The target was a DUF6891 domain-containing protein from Aspergillus, or possibly one domain of it. Its site spanned helices, strands and loops, mixing many acidic side chains with small nonpolar patches.

Target sequence: MVAVQSRFIMNASNVNDITQDARLRVRMGLYSRAAILQQLVDIYELPEHGTTVVQQLIQSLWNQQREEESTWPDQPTDVEKLQAAFSRLEDEDRIICRMDYTCCQTCGDAEIGGEANESHTGYCFFHRQDTEAAVRGGGLSLRYSDLEEDSKDESLVHIGRKIAARRREEGLTVDWNGDPRKTIELYPFQWRVRLGRS

The binder was an antibody Fv, starting from this design: VH: QVQLVQSGAEVKKPGASVKVSCKGSGYFLEIYSIHWVRQAPGQRLEWIGEIRTQFGTLKYNQKFKGRVTLTVDISASTAYMELSSLRSEDTAVYYCARFNHNIPKQIWGQGTLVTVSS VL: DVVMTQSPLSLPVTPGEPASISCRSSQSSQGRRGQNLVNWYLQKPGQSPQLLIYGASLRASGVPDRFSGSGSGTDFTLKISRVEAEDVGVYYCMQILGSQRTFGQGTKVEIK

The two are predicted to dock like this:
Amino acid sequence: MVAVQSRFIMNASNVNDITQDARLRVRMGLYSRAAILQQLVDIYELPEHGTTVVQQLIQSLWNQQREEESTWPDQPTDVEKLQAAFSRLEDEDRIICRMDYTCCQTCGDAEIGGEANESHTGYCFFHRQDTEAAVRGGGLSLRYSDLEEDSKDESLVHIGRKIAARRREEGLTVDWNGDPRKTIELYPFQWRVRLGRS
Amino acid sequence: QVQLVQSGAEVKKPGASVKVSCKGSGYFLEIYSIHWVRQAPGQRLEWIGEIRTQFGTLKYNQKFKGRVTLTVDISASTAYMELSSLRSEDTAVYYCARFNHNIPKQIWGQGTLVTVSS
Amino acid sequence: DVVMTQSPLSLPVTPGEPASISCRSSQSSQGRRGQNLVNWYLQKPGQSPQLLIYGASLRASGVPDRFSGSGSGTDFTLKISRVEAEDVGVYYCMQILGSQRTFGQGTKVEIK
């Protein structure tokens, strides 16, 4: 059986899925319009004419997001607080931090160790599905570990405590019971990111 | 339709350098990884390295560390692999590949033959 | 040094019949949380490589379900349930270990 699913057919169901997906990616605020378009081309295998339609859709959603941004309080967003905590974790605690890193925990755990140098002691990330949940208002799940070949609970707890402390220092609400088998949950967490220039 | 277009074949002398380009047919975005892989005649595939500018990722096969430099010109949607101090055993077809880490999908270039002979 | 060893190196097949290719790593392919860090590639004659299987068992986008992967630790297998003429080429396994990636020797699948 040849893989026919690589062909894109414009219909009401596909247009709705693409629109929701485009809106999500614009709301993430992490990518340019060109990057968002290429992600949707990759997901839906868009033909050339479909690419033009989706490009126009992204532009419309971008303009809507720009208008919404003008209503946000003149204070650090929860995402800006998170980025500040990530910077301190990297600079002071030597913990690698990545936003929107890979598709899932399995891929993130497999790839992030390759980002490390000899000074790093652990890592923290959230993946695409975590980002999607946070944009939808479901809070943000943080994945973490040490960089040991045979991780021990006390080492994992040590990394988790540093992550939780830096989040609380920035004023984020942290839900974590100290169990190294559990993710660190930021809830409530309001995902707001101001769009870049392009 | 080819989405990654590599520069043409090159003939080099031992000790020289070669710089192979890999241009995307669209935006060559910093969120993708670009991998380089080579294949000497009749031999297995050999991974050279990976670059992804979004995270500052730069990984090299230790065999090539010190001789290979990977770069990306985002505005030109072009990745480059430069291999210095060429030897006859560096004769190979060099491939670039764009990896989408959020969706496991890969796009490969057509390959660039580099021949090192005196 | 990681060594990836494939067997067989040459695999003549009759269309419609199954094929099985094994790959053995000199070091465990499991990551920090038990991930299987092995991919499979096909290089058809005169073409660039293409990803078939990632994470030992997951099919890449557009890959037919006649391809399946399995295994863990050091031993991995690619199976083709019913070989078709377009499946000829050289199959490579690749281990991801830390920041390094190592290909096996390749298995040439060809029609008898």

Binder residues are marked HC (heavy chain) or LC (light chain), and numbering runs sequentially along each chain. Nothing was measured at the bench: all structures and effects on binding were predicted by a model.

In the starting complex, HC Tyr32, HC Arg98 and HC Asn100 converged on target Asp42, while HC Phe55 lay against target Arg98 and Tyr101. HC Lys59 and LC Arg101 formed salt bridges with target Glu111. Each mutant was built on the running best, initially this design, and compared with it.

In the presence of HC phenylalanine 55 to methionine, predicted binding to the target appeared greatly diminished. The ring in CDR-H2 had rested on target Arg98 and Tyr101. The mutant could not be placed reliably on the target, so there were no new contacts from which to explain the loss. Phenylalanine was retained.

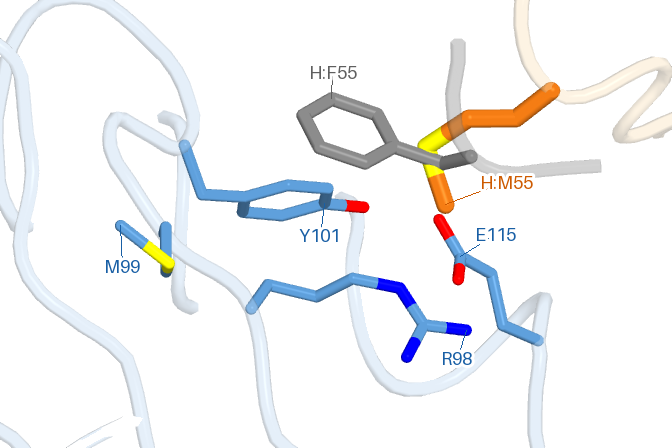
HC phenylalanine 55 (gray) to methionine (orange), with target Arg98, Tyr101 and Glu115 in blue. These views use one predicted model apiece and draw its polar contacts as dashes; only those that persist from model to model count as bonds in the text.

HC asparagine 102 to histidine gave what was likely a far better binder than the running best. This CDR-H3 asparagine had hydrogen-bonded to the backbone of target Thr102 and touched target Arg128. Histidine bonded instead to the backbone of target Asp100 while lying against both earlier partners, and HC Tyr32 gained a hydrogen bond to target Gln38. The imidazole ring probably suited the site by combining a polar group with a broader packing surface. The mutation was carried forward.

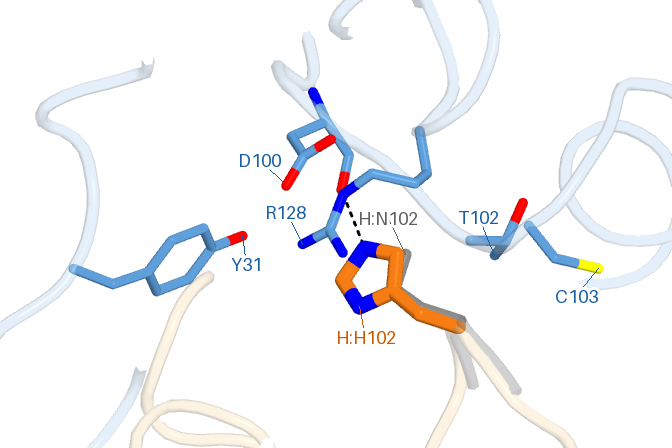
HC asparagine 102 to histidine, with target Asp100, Thr102 and Arg128.

When HC phenylalanine 28 to serine was introduced, the complex was predicted to be tighter. Phenylalanine had made no lasting contact from its place in CDR-H1. Serine settled against target Ala34 and Ala35, and its backbone hydrogen-bonded to target Gln38. Next door, HC Tyr27 gained packing with target Leu37 and Val41 and a hydrogen bond to target Thr51, suggesting that the smaller residue let the loop approach the helical surface. This mutant became the running best.

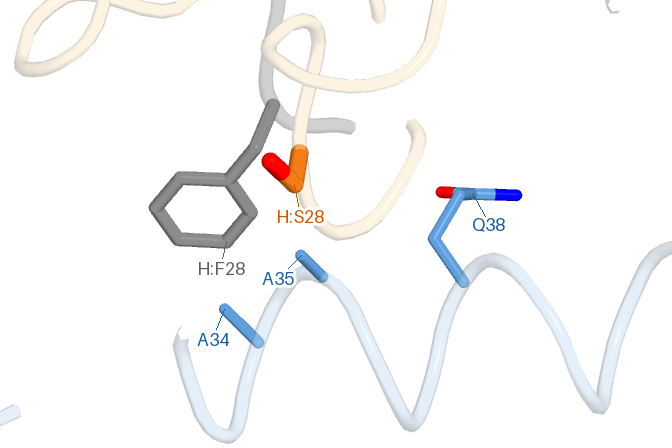
HC phenylalanine 28 to serine, with target Ala34, Ala35 and Gln38.

With HC phenylalanine 55 changed to lysine, computed binding was essentially unaffected. Packing against target Arg98 and Tyr101 gave way to a positive charge near that arginine. HC Arg52 lost its contacts with target Tyr101 and HC Ser28 its backbone hydrogen bond, while HC Lys105 gained contact with target Asp42. These changes did not explain why lysine was tolerated when methionine, tried in an earlier background, was not. Lysine was not kept.

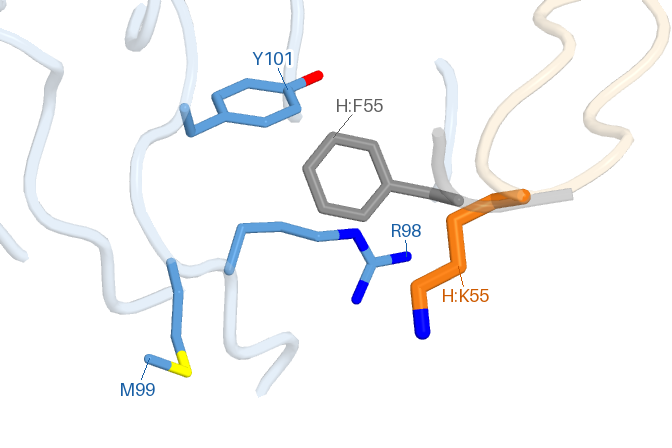
HC phenylalanine 55 to lysine, with target Arg98, Met99 and Tyr101.

In the presence of HC asparagine 100 to valine, modelled binding appeared sharply diminished. The CDR-H3 amide had hydrogen-bonded to target Asp42, which valine only grazed. The salt bridge from HC Arg98 to that aspartate also disappeared, as did hydrogen bonds from HC Gln54 to target Tyr31 and from LC Arg32 to target Ser145. Valine's side chain cannot donate a hydrogen bond, and it probably unsettled the polar network around the carboxylate. Asparagine stayed.

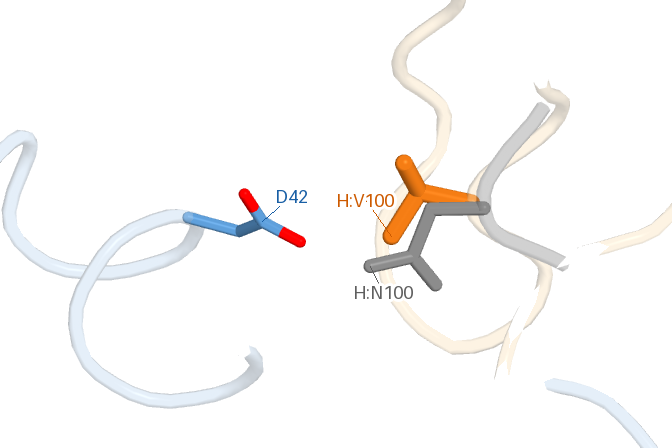
HC asparagine 100 to valine, with target Asp42.

HC proline 104 to leucine produced a binder predicted to be better than the running best. Proline had touched target Met1, whereas leucine reached from CDR-H3 onto target Cys103 and Cys107, whose sulfur-containing side chains plausibly suited a nonpolar partner. Elsewhere, HC Arg52, HC Lys59 and the like-charged HC Glu50 drew near target Glu111, and contacts with target Ser32, Ala35 and Tyr101 lapsed, so a wider adjustment may have contributed. Leucine was carried forward.

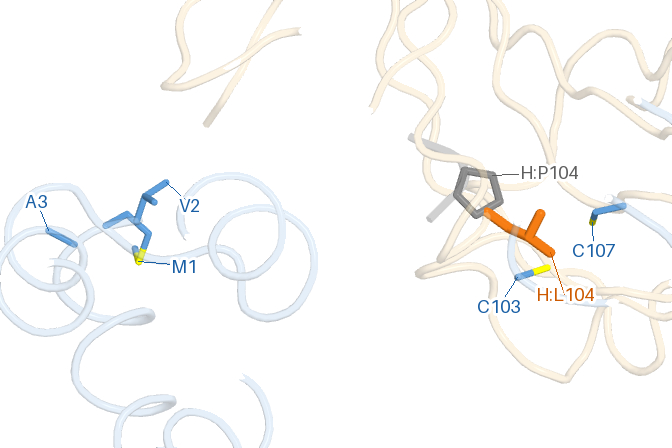
HC proline 104 to leucine, with target Met1, Cys103 and Cys107.

When HC glutamate 30 to threonine was introduced, the modelled complex was about as tight as before. Glutamate had leaned on target Ala35, which the shorter threonine scarcely reached. This CDR-H1 contact seemed to contribute little, and the running best stood.

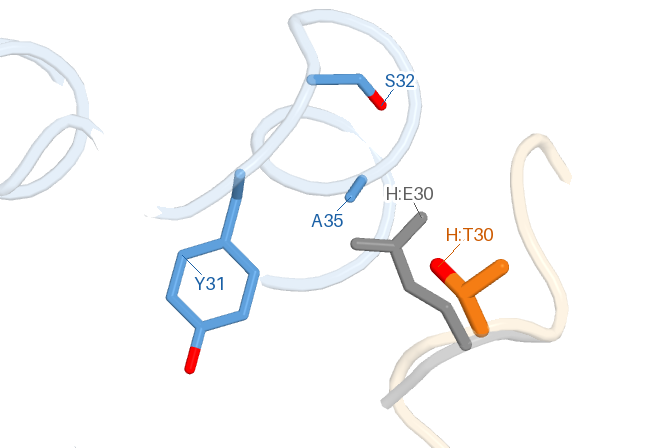
HC glutamate 30 to threonine, with target Tyr31, Ser32 and Ala35.

With LC glutamine 30 changed to arginine, predicted binding was largely unaffected. Neither residue engaged the target consistently from CDR-L1, and only packing contacts shifted elsewhere. Added positive charge apparently offered little without an acidic partner in reach, and the mutation was set aside.

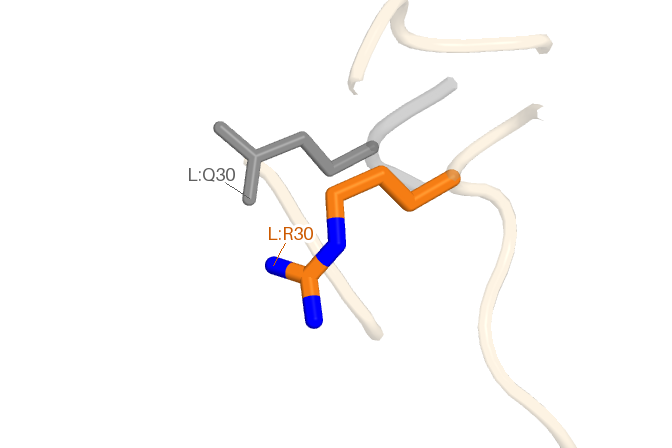
LC glutamine 30 to arginine, with no target residue near enough to be drawn.

In the presence of HC histidine 101 to leucine, computed binding appeared unaffected. Both CDR-H3 residues lay against target Thr102 and Glu111, and both made a main-chain hydrogen bond with the backbone of target Cys103. Such a bond needs no particular side chain, which may explain the tolerance. HC Arg52 and LC Tyr54 added contacts with target Glu111 to no evident benefit, and histidine was retained.

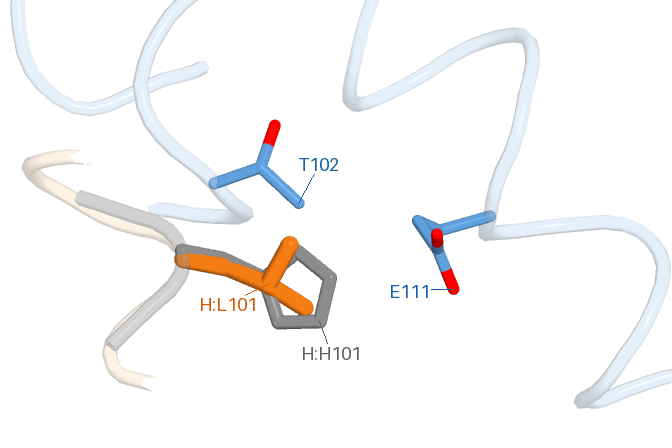
HC histidine 101 to leucine, with target Thr102 and Glu111.

HC glutamate 50 to aspartate gave a binder expected to be on par with the running best. Shortening this CDR-H2 side chain withdrew a negative charge from target Glu111, which gained a hydrogen bond from HC His101. However, the same glutamate lost its salt bridges with HC Lys59 and LC Arg101. Relief of repulsion may have been offset by lost attraction, and the mutation was not adopted.

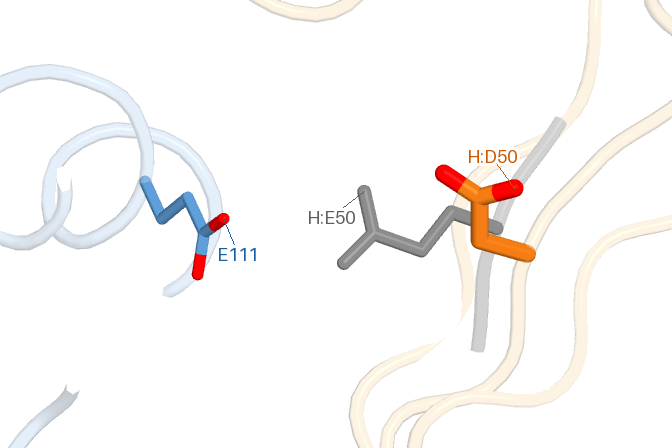
HC glutamate 50 to aspartate, with target Glu111.

When LC leucine 58 to isoleucine was introduced, the predicted strength of the complex was little different. Both isomers rested on target Thr106, so this CDR-L2 contact seemed indifferent to where the side chain branched. Leucine remained.

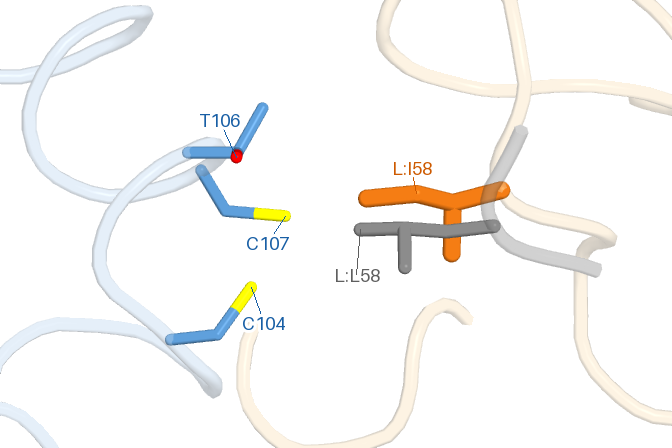
LC leucine 58 to isoleucine, with target Cys104, Thr106 and Cys107.

With LC arginine 33 changed to threonine, modelled binding was about the same. Arginine had extended from CDR-L1 along target Asp109 to hydrogen-bond with the backbone of target Tyr144 and Pro180. Threonine gave up those bonds but kept the packing and bonded directly to the aspartate, perhaps a fair exchange. The running best was unchanged.

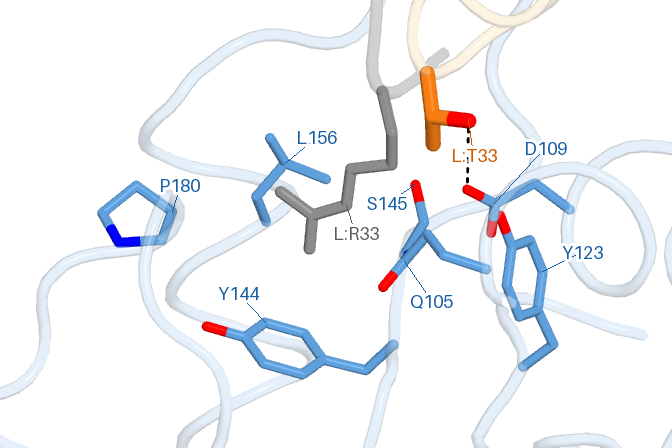
LC arginine 33 to threonine, with target Asp109, Tyr144 and Pro180.

In the presence of LC leucine 37 to tyrosine, predicted binding appeared unaffected. The larger CDR-L1 residue kept leucine's contact with target Ala110 and spread onto target Asp109. Meanwhile, LC Arg33 lost its contact with that aspartate and LC Arg32 reached target Ser151. Packing seemed mostly to have been redistributed, and tyrosine was not kept.

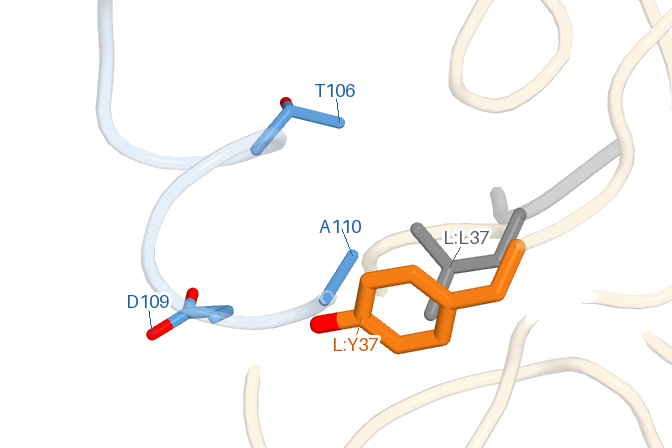
LC leucine 37 to tyrosine, with target Thr106, Asp109 and Ala110.

HC phenylalanine 55 to tyrosine yielded a binder predicted to match the running best. Either ring lay against target Arg98 and Tyr101, and the added hydroxyl found no hydrogen-bonding partner on the target, which may be why it brought no gain. HC Arg52 shifted its packing from target Glu111 to target Tyr101. Phenylalanine stayed.

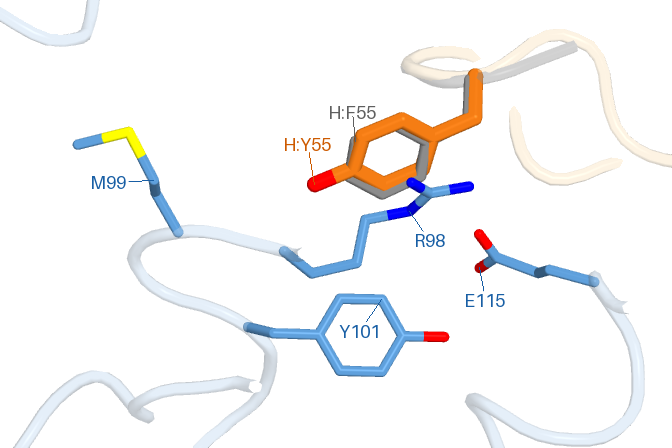
HC phenylalanine 55 to tyrosine, with target Arg98, Tyr101 and Glu115.

When HC isoleucine 103 to leucine was introduced, the computed complex was no tighter or weaker to speak of. Both CDR-H3 side chains covered target Asp42 and Ile43, presumably supplying equivalent nonpolar bulk. Isoleucine was retained.

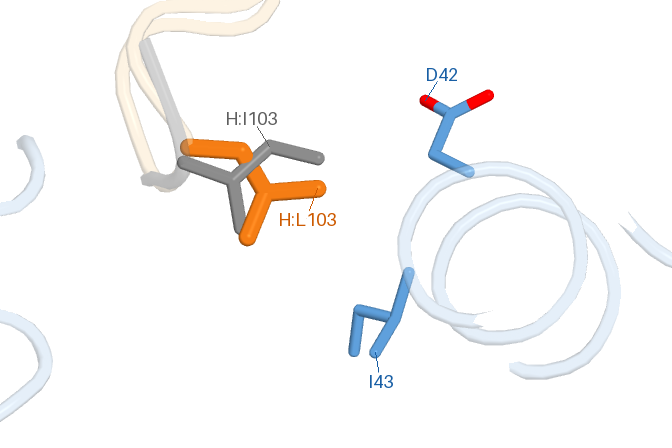
HC isoleucine 103 to leucine, with target Asp42 and Ile43.

With LC arginine 32 changed to phenylalanine, predicted binding was essentially unaffected. The CDR-L1 arginine had lain along target Ser145 to Leu147, formed a salt bridge with target Asp146 and hydrogen-bonded to the backbone of target Leu147 and Glu148. Phenylalanine merely brushed target Ser145. New contacts from HC Glu30 to target Ser32 and from LC Tyr54 to target Glu111 did not clearly explain why so much could be given up. The mutation was set aside.

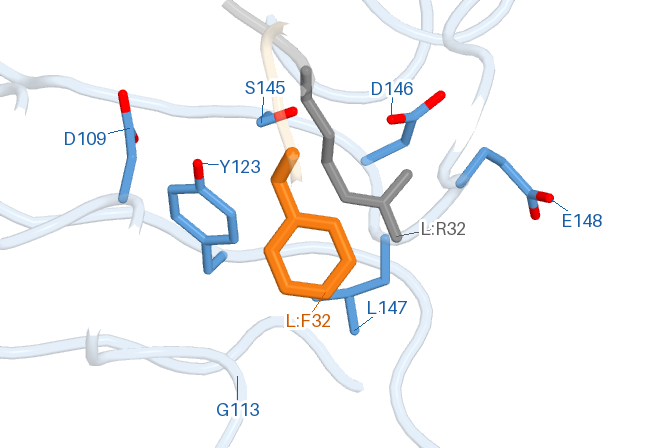
LC arginine 32 to phenylalanine, with target Ser145, Asp146, Leu147 and Glu148.

In the presence of HC tyrosine 32 to arginine, modelled binding appeared greatly diminished. Tyrosine had both packed against and hydrogen-bonded to target Gln38 and Asp42. Arginine held no stable contact, although its charge complements an aspartate. HC Tyr27 also lost target Leu37 and Thr51, and HC Ser28 lost target Ala34, while HC His101 gained target Cys107. The rigid ring and its hydroxyl probably helped seat CDR-H1 in a way that a flexible cation could not. Tyrosine was retained.

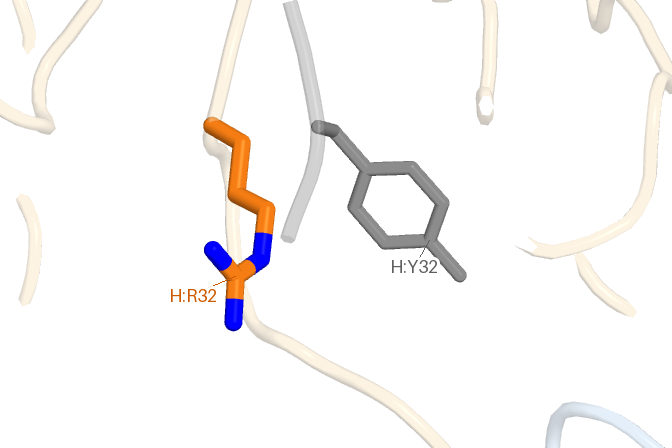
HC tyrosine 32 to arginine, with the old binder laid onto the new pose and no target residue near enough to be drawn.

The best design overall combined HC phenylalanine 28 to serine, HC asparagine 102 to histidine and HC proline 104 to leucine with an unchanged light chain. It was predicted to bind far better than the starting design, and its interface was modelled with confidence.

Final sequence: VH: QVQLVQSGAEVKKPGASVKVSCKGSGYSLEIYSIHWVRQAPGQRLEWIGEIRTQFGTLKYNQKFKGRVTLTVDISASTAYMELSSLRSEDTAVYYCARFNHHILKQIWGQGTLVTVSS VL: DVVMTQSPLSLPVTPGEPASISCRSSQSSQGRRGQNLVNWYLQKPGQSPQLLIYGASLRASGVPDRFSGSGSGTDFTLKISRVEAEDVGVYYCMQILGSQRTFGQGTKVEIK

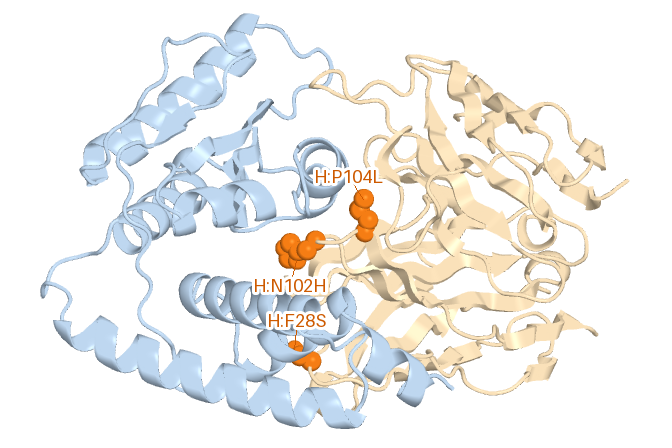
The whole final complex, with the target pale blue, the binder pale orange and the side chains that differ from the start as orange spheres.

The predictions favored a binder that held this target through CDR-H1 and CDR-H3. Target Asp42 was best served by the neutral hydrogen-bond donors HC Tyr32 and HC Asn100, with the tyrosine also engaging target Gln38. Around them, the preferred residues were a small one at HC position 28, against target Ala34 and Ala35; a polar ring at HC position 102, among target Asp100, Thr102 and Arg128; and an aliphatic side chain at HC position 104, long enough to reach target Cys103 and Cys107.

The choices to avoid, by the same predictions, were arginine at HC position 32, valine at HC position 100 and methionine at HC position 55, although that position accepted tyrosine and even lysine. HC positions 30, 50, 101 and 103 and the LC positions examined tolerated their substitutions without benefit. Despite the acidity of the site, added positive charge brought no predicted gain, and the favored side chains were those whose size and hydrogen bonding fitted the surface directly in front of them.